A leucine sits among the serines, glutamines and charged side chains of a mostly helical patch on the target, a GNAT family acetyltransferase from Bacillales. The binder is a 65-residue minibinder that lays two helices against this patch. Every structure and outcome here comes from computation, with nothing measured at the bench.

Target: MSIRKATKRETQQIVGHSLHVLKEASMGHIPPKKEKALQMVSPFLSDGGYYLVYTDTDRDEIRGWIGIGSTTDYYTDKPVGIIPELYVLPQYRKHGIAEKLCTEALKHLRKSGFSVVQLNVFAGNAIKSFYQKLGFKEVTTLMEKNLD

Starting binder: SRERLRRRFRRELRRFGGEVEWLADAIRRLREDGDNEDTREMIAALFEVIRQTLERLMQLFREMQ

Backbone model:
Amino acid sequence: MSIRKATKRETQQIVGHSLHVLKEASMGHIPPKKEKALQMVSPFLSDGGYYLVYTDTDRDEIRGWIGIGSTTDYYTDKPVGIIPELYVLPQYRKHGIAEKLCTEALKHLRKSGFSVVQLNVFAGNAIKSFYQKLGFKEVTTLMEKNLD
Amino acid sequence: SRERLRRRFRRELRRFGGEVEWLADAIRRLREDGDNEDTREMIAALFEVIRQTLERLMQLFREMQ
């Protein structure tokens, strides 16, 4: 098993899964449209972001992936690393792949010079506790009220 | 500022180029692997996303005049 930067072809395969990943991660907060999923992925990849893939070295089969990017923190105007996406295929879950991917991504971001890494978790997504166990702490919460 | 507009324009232009590359690859897959609905849907979504990126580029260009 290995974790490495996705090839161009592998990146296109991952982008092809973008709607499914969005449906699962967003917990219903985002309309399940393929164009929206692409609009969420395109910015970080076009700005120099990339995926790491977890593969079976014998078959080169992708079992999971994590996105790596950077942005400017709205509040501090400082550059920060981001993790816009983490996904493990359902049949390979509960084998520590997500933790291995996240640990490797953090290592890549630190090596690139980032001292802070941020990500978003939609309300109701259980992955929040996973990130908290890895030392992520809440910074802000987006609240909404329907006025209709 | 004008410098923020230039940076945003370059960022959107890179985005446009990447999205066009994805479109070209999706069209190639349709031709090589045969017609399928998932690939046709991806192509349709890419056309819409590219159209929106182009609209943002045109807006930024007008603002830079």

That leucine is target L38, touched at the outset by binder W22 from helix 1 and by M42, L46 and V49 from helix 2. Replacements are always in the binder, and each candidate is built on and compared with the baseline, the best design so far.

## Candidate 1

Introduced together, E19D and E48D are a predicted setback for binding. In the baseline, E19 on helix 1 hydrogen-bonds to target S42, and E48 on helix 2 rests against target E35. Aspartate keeps the charge but is one carbon shorter, so lost reach may be the trouble, though the variant has no reliable pose to inspect.

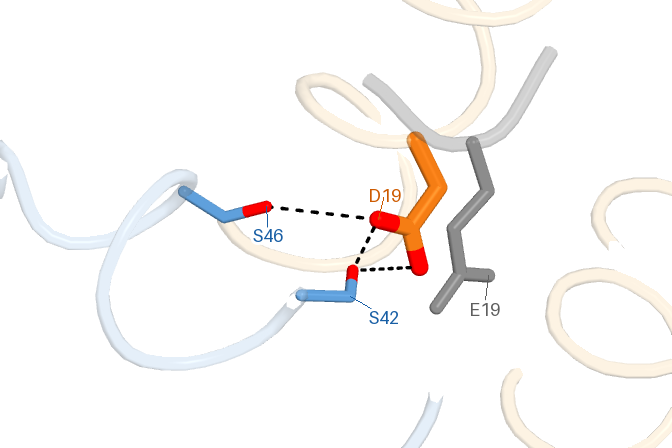
E19D near target S42 and S46, with the old side chain gray, the new one orange and target residues blue. The close-ups each come from a single predicted structure, whose polar contacts are dashed; the text goes by what most predictions agree on, which may be fewer bonds.

## Candidate 2

Set against the baseline, the L30T, T39N, T53V variant has superior predicted binding and takes its place. None of the old side chains holds the target steadily, and of the new ones only T30 grazes it, at Q12. The binder shifts, however: its E19, W22 and R29 gain contacts with target P43, S46 and Q12 respectively, while R11 and R14 let go of target D47. The benefit may lie in this reseating.

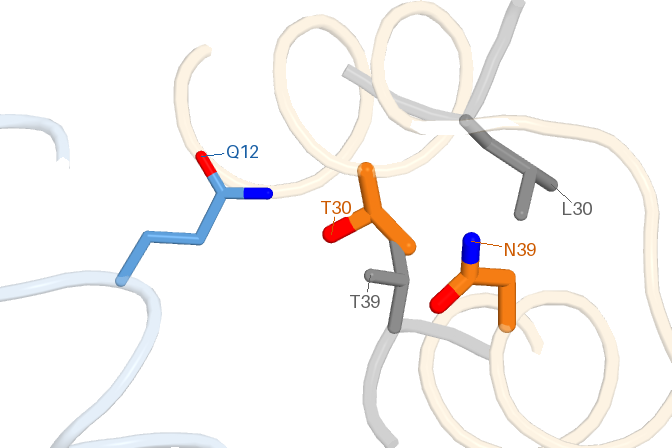
L30T and T39N with target Q12, the old binder laid onto the new pose.

## Candidate 3

With E19I and D33H in place, the binder is predicted to underperform the baseline badly. No trustworthy pose emerges. Binder D33 only brushes target R9 and Q12, whereas E19 has a hydrogen bond to target S42 that an isoleucine side chain cannot make, so I19 is the likelier suspect.

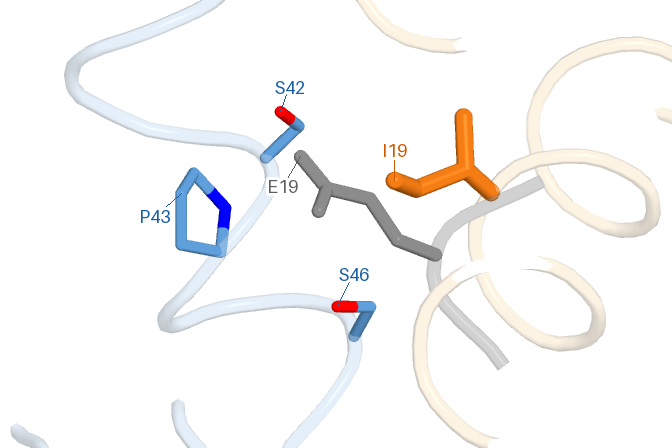
E19I near target S42, P43 and S46, the variant laid onto the earlier pose.

## Candidate 4

Per the model, G18F, M42A and A45S severely impair recognition of the target. The binder's placement becomes uncertain. Phenylalanine may crowd the spot where G18 skims target S46, alanine gives up the reach of M42 toward target K34 and L38, and serine puts a hydroxyl where A45 meets target K34 and E35. Any of these could be responsible.

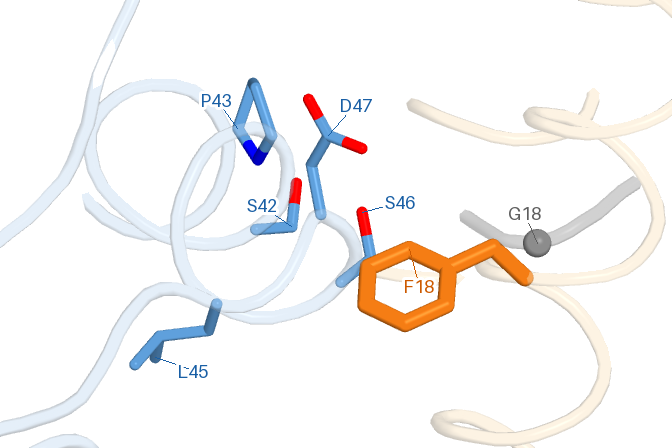
G18F near target S42, P43, L45, S46 and D47, the variant laid onto the earlier pose.

## Candidate 5

R29M, L46A and E48R together are a large setback for predicted binding. Binder R29 hydrogen-bonds to target Q12 through the backbone, L46 leans on target L38, and E48 on target E35. Removing the positive charge near target K8 and offering one to E35 looks sensible, but the model finds no convincing pose. Shrinking L46 may leave a hollow.

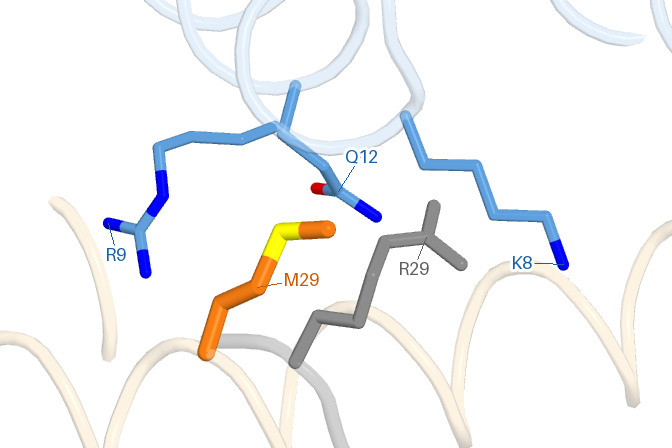
R29M with target K8, R9 and Q12.

## Candidate 6

The R29A, F47R variant is computed to bind better than the baseline and is carried forward. Binder A29 sits against target Q12 without bringing a like charge close to target K8, which plausibly relieves repulsion. Position 47, on helix 2, has no lasting target contact either way, though an indirect effect remains possible.

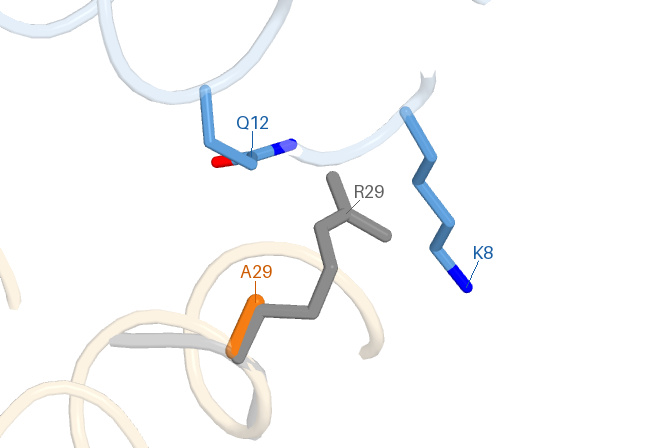
R29A with target K8 and Q12.

## Candidate 7

With F16Y and E19Q, the binder is predicted to outbind the baseline, and both are kept. Q19 preserves the hydrogen bond to target S42 and the packing on S42 and P43, giving up S46. Glutamine has glutamate's reach without its charge, and may be cheaper to bury. Binder residue 16 stays clear of the target, but its share cannot be separated.

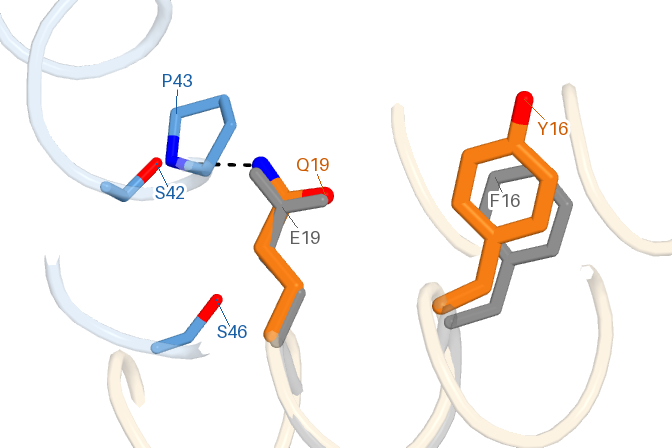
E19Q and F16Y with target S42, P43 and S46.

## Candidate 8

Per the model, V49L and Q52T probably impair recognition. L49 still touches target L38 and Q39 but loses E35, and T52 seems too short for the hydrogen bond Q52 makes to target Q39. Over on helix 1, Q19 and L23 stop packing against target S42, suggesting a disturbance beyond the replaced residues.

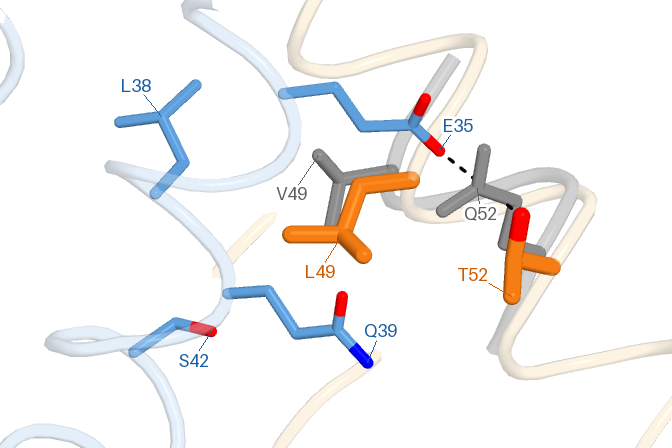
V49L and Q52T with target E35, L38, Q39 and S42.

## Candidate 9

Introduced into this binder, A26F and L46A improve predicted binding and join the baseline. Where A26 makes no stable contact, F26 reaches from helix 1 to target Q12, V15 and L38. On helix 2, A46 now only grazes that leucine and V49 leaves it. This looks like a trade of volume: the ring covers the hydrophobic surface and the alanine makes room. That would explain why L46A fares differently in candidate 5, which lacks the ring.

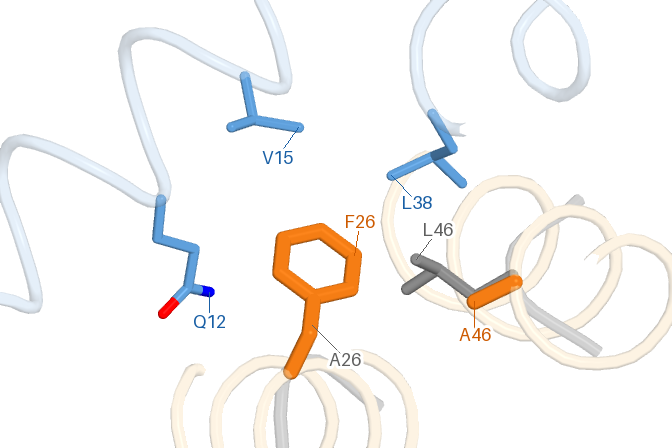
A26F and L46A with target Q12, V15 and L38.

## Candidate 10

Against the baseline, the Q19Y, D33W variant has far inferior predicted binding. Y19 still hydrogen-bonds to target S42 and even adds S46, but W33 exchanges a salt bridge with target R9 for packing on Q12. Binder L23 loses target S42 and binder M42 loses target L38, although D25 gains a salt bridge to target K8. The two rings may be prying neighbors off the surface.

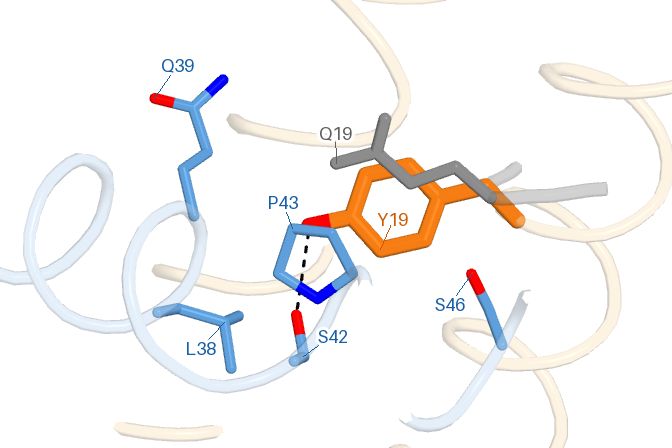
Q19Y with target L38, Q39, S42, P43 and S46.

## Candidate 11

With D33G, A45P, A46L and E48D, the binder falls far short of the baseline in the prediction. There is no dependable pose to read. Glycine cannot keep the salt bridge to target R9, and proline is likely to distort helix 2 just where it meets target K34 and E35. Leucine also restores bulk near target L38, and aspartate shortens the side chain facing E35.

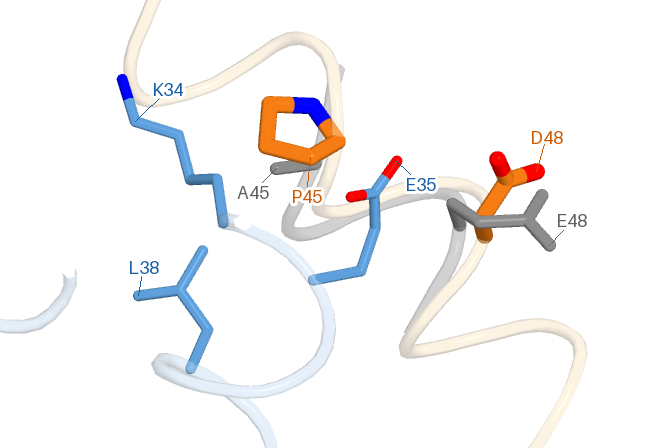
A45P and E48D with target K34, E35 and L38.

## Candidate 12

Per the model, R15N and A46L probably weaken recognition. Binder residue 15 has no persistent contact in either form. L46 and V49 both regain target L38, yet binder E41 stops packing on target K34. With F26 present, leucine may overfill the space, although N15, a poorer helix former than arginine, could also contribute.

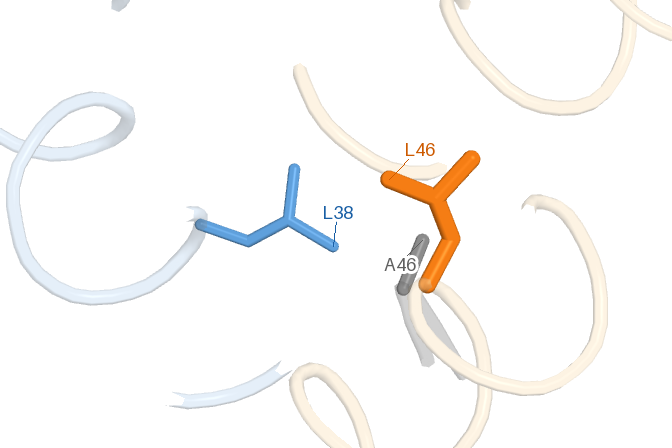
A46L with target L38.

## Candidate 13

Taken together, R11E, D25E, D38E and F61I are a predicted improvement and become the baseline. D25 has no steady partner, while the longer E25 lies along target K8 and forms a salt bridge with it, and binder R28 no longer sits near that like charge. Binder E38 keeps its predecessor's salt bridge to target K34, and residues 11 and 61 remain off the interface. E25 offers the most visible explanation, but it is not isolated.

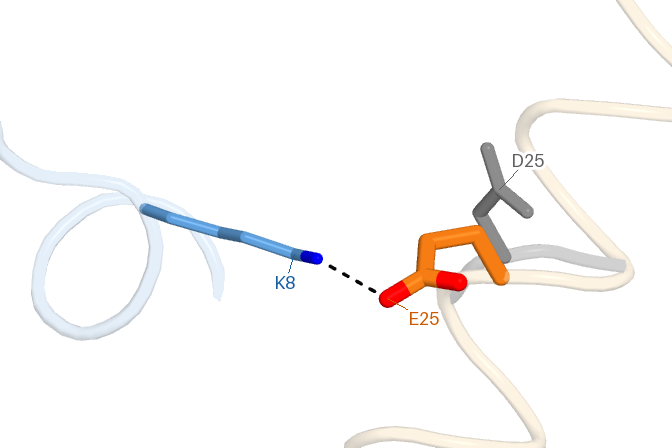
D25E with target K8.

## Candidate 14

The E25M, E41S variant is indistinguishable from the baseline in predicted binding, so the baseline stays. M25 loses hold of target K8, and S41 still touches target K34 but cannot form a salt bridge. Two ion pairs vanish at no clear cost, perhaps because water competes for exposed charges and binder E38 remains available to K34. This cautions against crediting E25 for the previous gain.

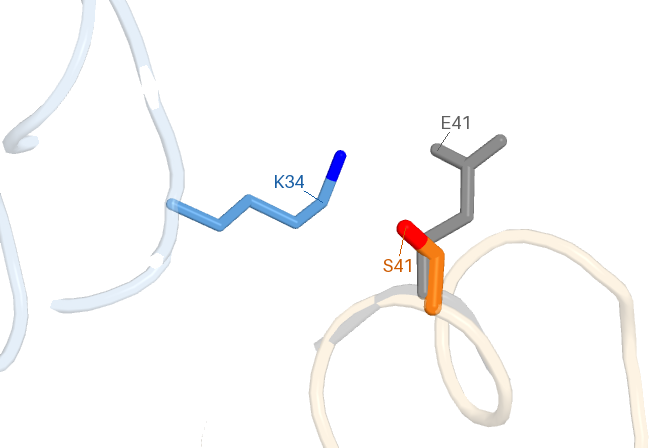
E41S with target K34.

## Candidate 15

With M42W, A45W and A46I, the binder is expected to underperform the baseline by a wide margin. W42 keeps target L38 and trades K34 for V15 and G16, W45 retains target K34 and E35, and I46 settles on L38. Binder E41 loses its packing on K34. Despite the added contacts, so much bulk along helix 2 probably spoils the fit.

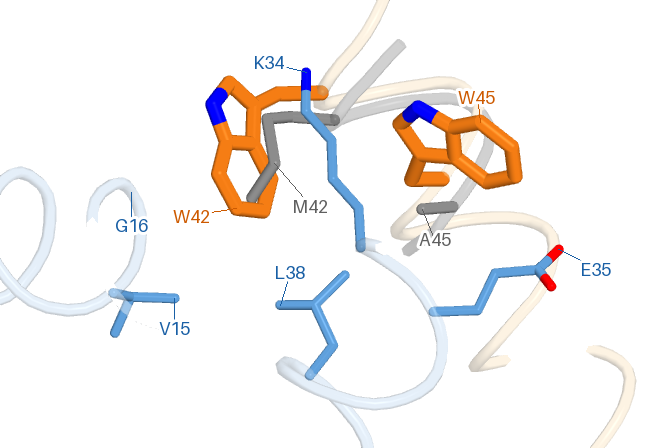
M42W and A45W with target V15, G16, K34, E35 and L38.

## Candidate 16

Per the model, W22Q, A29Y and Q52Y greatly impair recognition. No credible pose survives. Glutamine cannot match the broad indole that W22 lays on target S42, L45 and S46. The tyrosines meanwhile put rings where the binder hydrogen-bonds to target Q12 and Q39, so the tryptophan's loss may be only part of the cause.

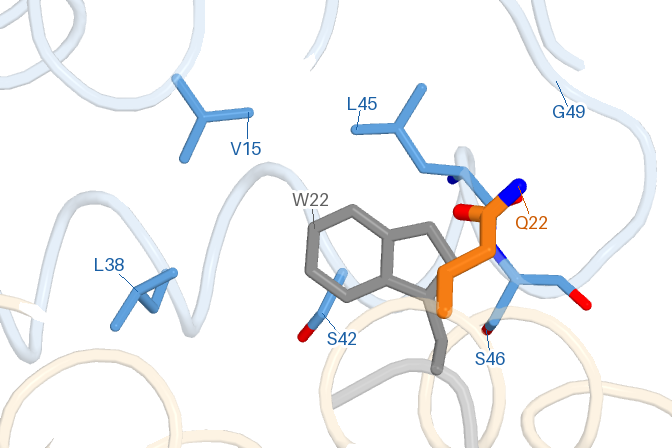
W22Q near target V15, L38, S42, L45, S46 and G49, the variant laid onto the earlier pose.

## Candidate 17

Introduced together, A29Q and A45Q set predicted binding back. Q29 loses the backbone hydrogen bond to target Q12, though binder T30 picks up a bond there. Q45 still meets target K34 and E35, but binder E41 and M42 both lose K34. New contacts elsewhere do not compensate, and the longer side chains may be displacing their neighbors.

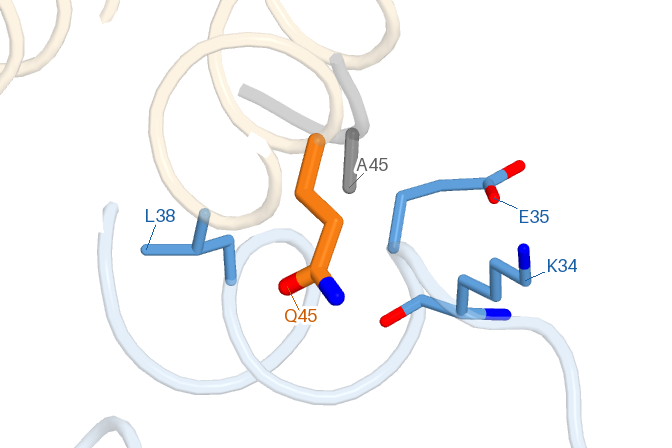
A45Q with target K34, E35 and L38.

## What the target asks of a binder

The best design is candidate 13, which accumulates the replacements of candidates 2, 6, 7, 9 and 13. It has a confidently modelled interface and far better predicted binding than the start.

Final binder: SRERLRRRFREELRRYGGQVEWLAEFIRATREDGDNEENREMIAAAREVIRQVLERLMQLIREMQ

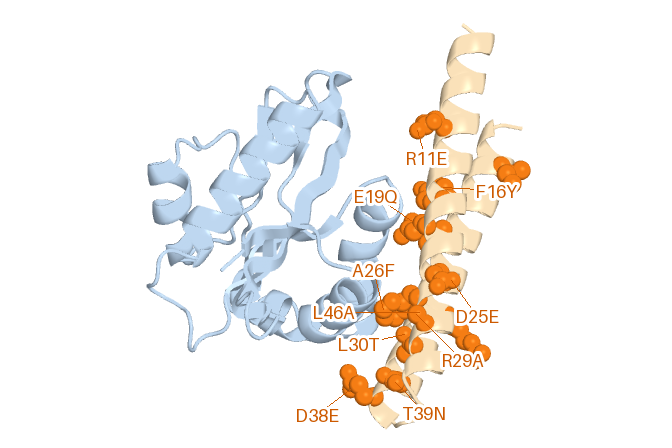
The whole final complex, with the target pale blue, the binder pale orange and side chains that differ from the start as orange spheres.

Since replacements always come in groups, the preferences at single positions are inferences. The predictions favor a hydrophobic center, with binder F26 over target V15 and L38, flexible M42 against L38, and W22 across target S42, L45 and S46. Once F26 is present, they favor alanine at binder position 46. Alanine also suits positions 29 and 45, which approach target Q12 and K34/E35 closely.

Around this center they favor long, neutral hydrogen-bonding side chains, with binder Q19 reaching target S42 and Q52 reaching target Q39, beside a compact V49. Acidic binder residues 25, 33, 38 and 41 complement target K8, R9 and K34, although the salt bridges from 25 and 41 appear dispensable.

The predictions argue against a positive charge beside target K8, a shortened, branched or aromatic side chain at binder position 19, and proline or extra bulk where helix 2 meets the target. They favor a close fit over simply adding contacts.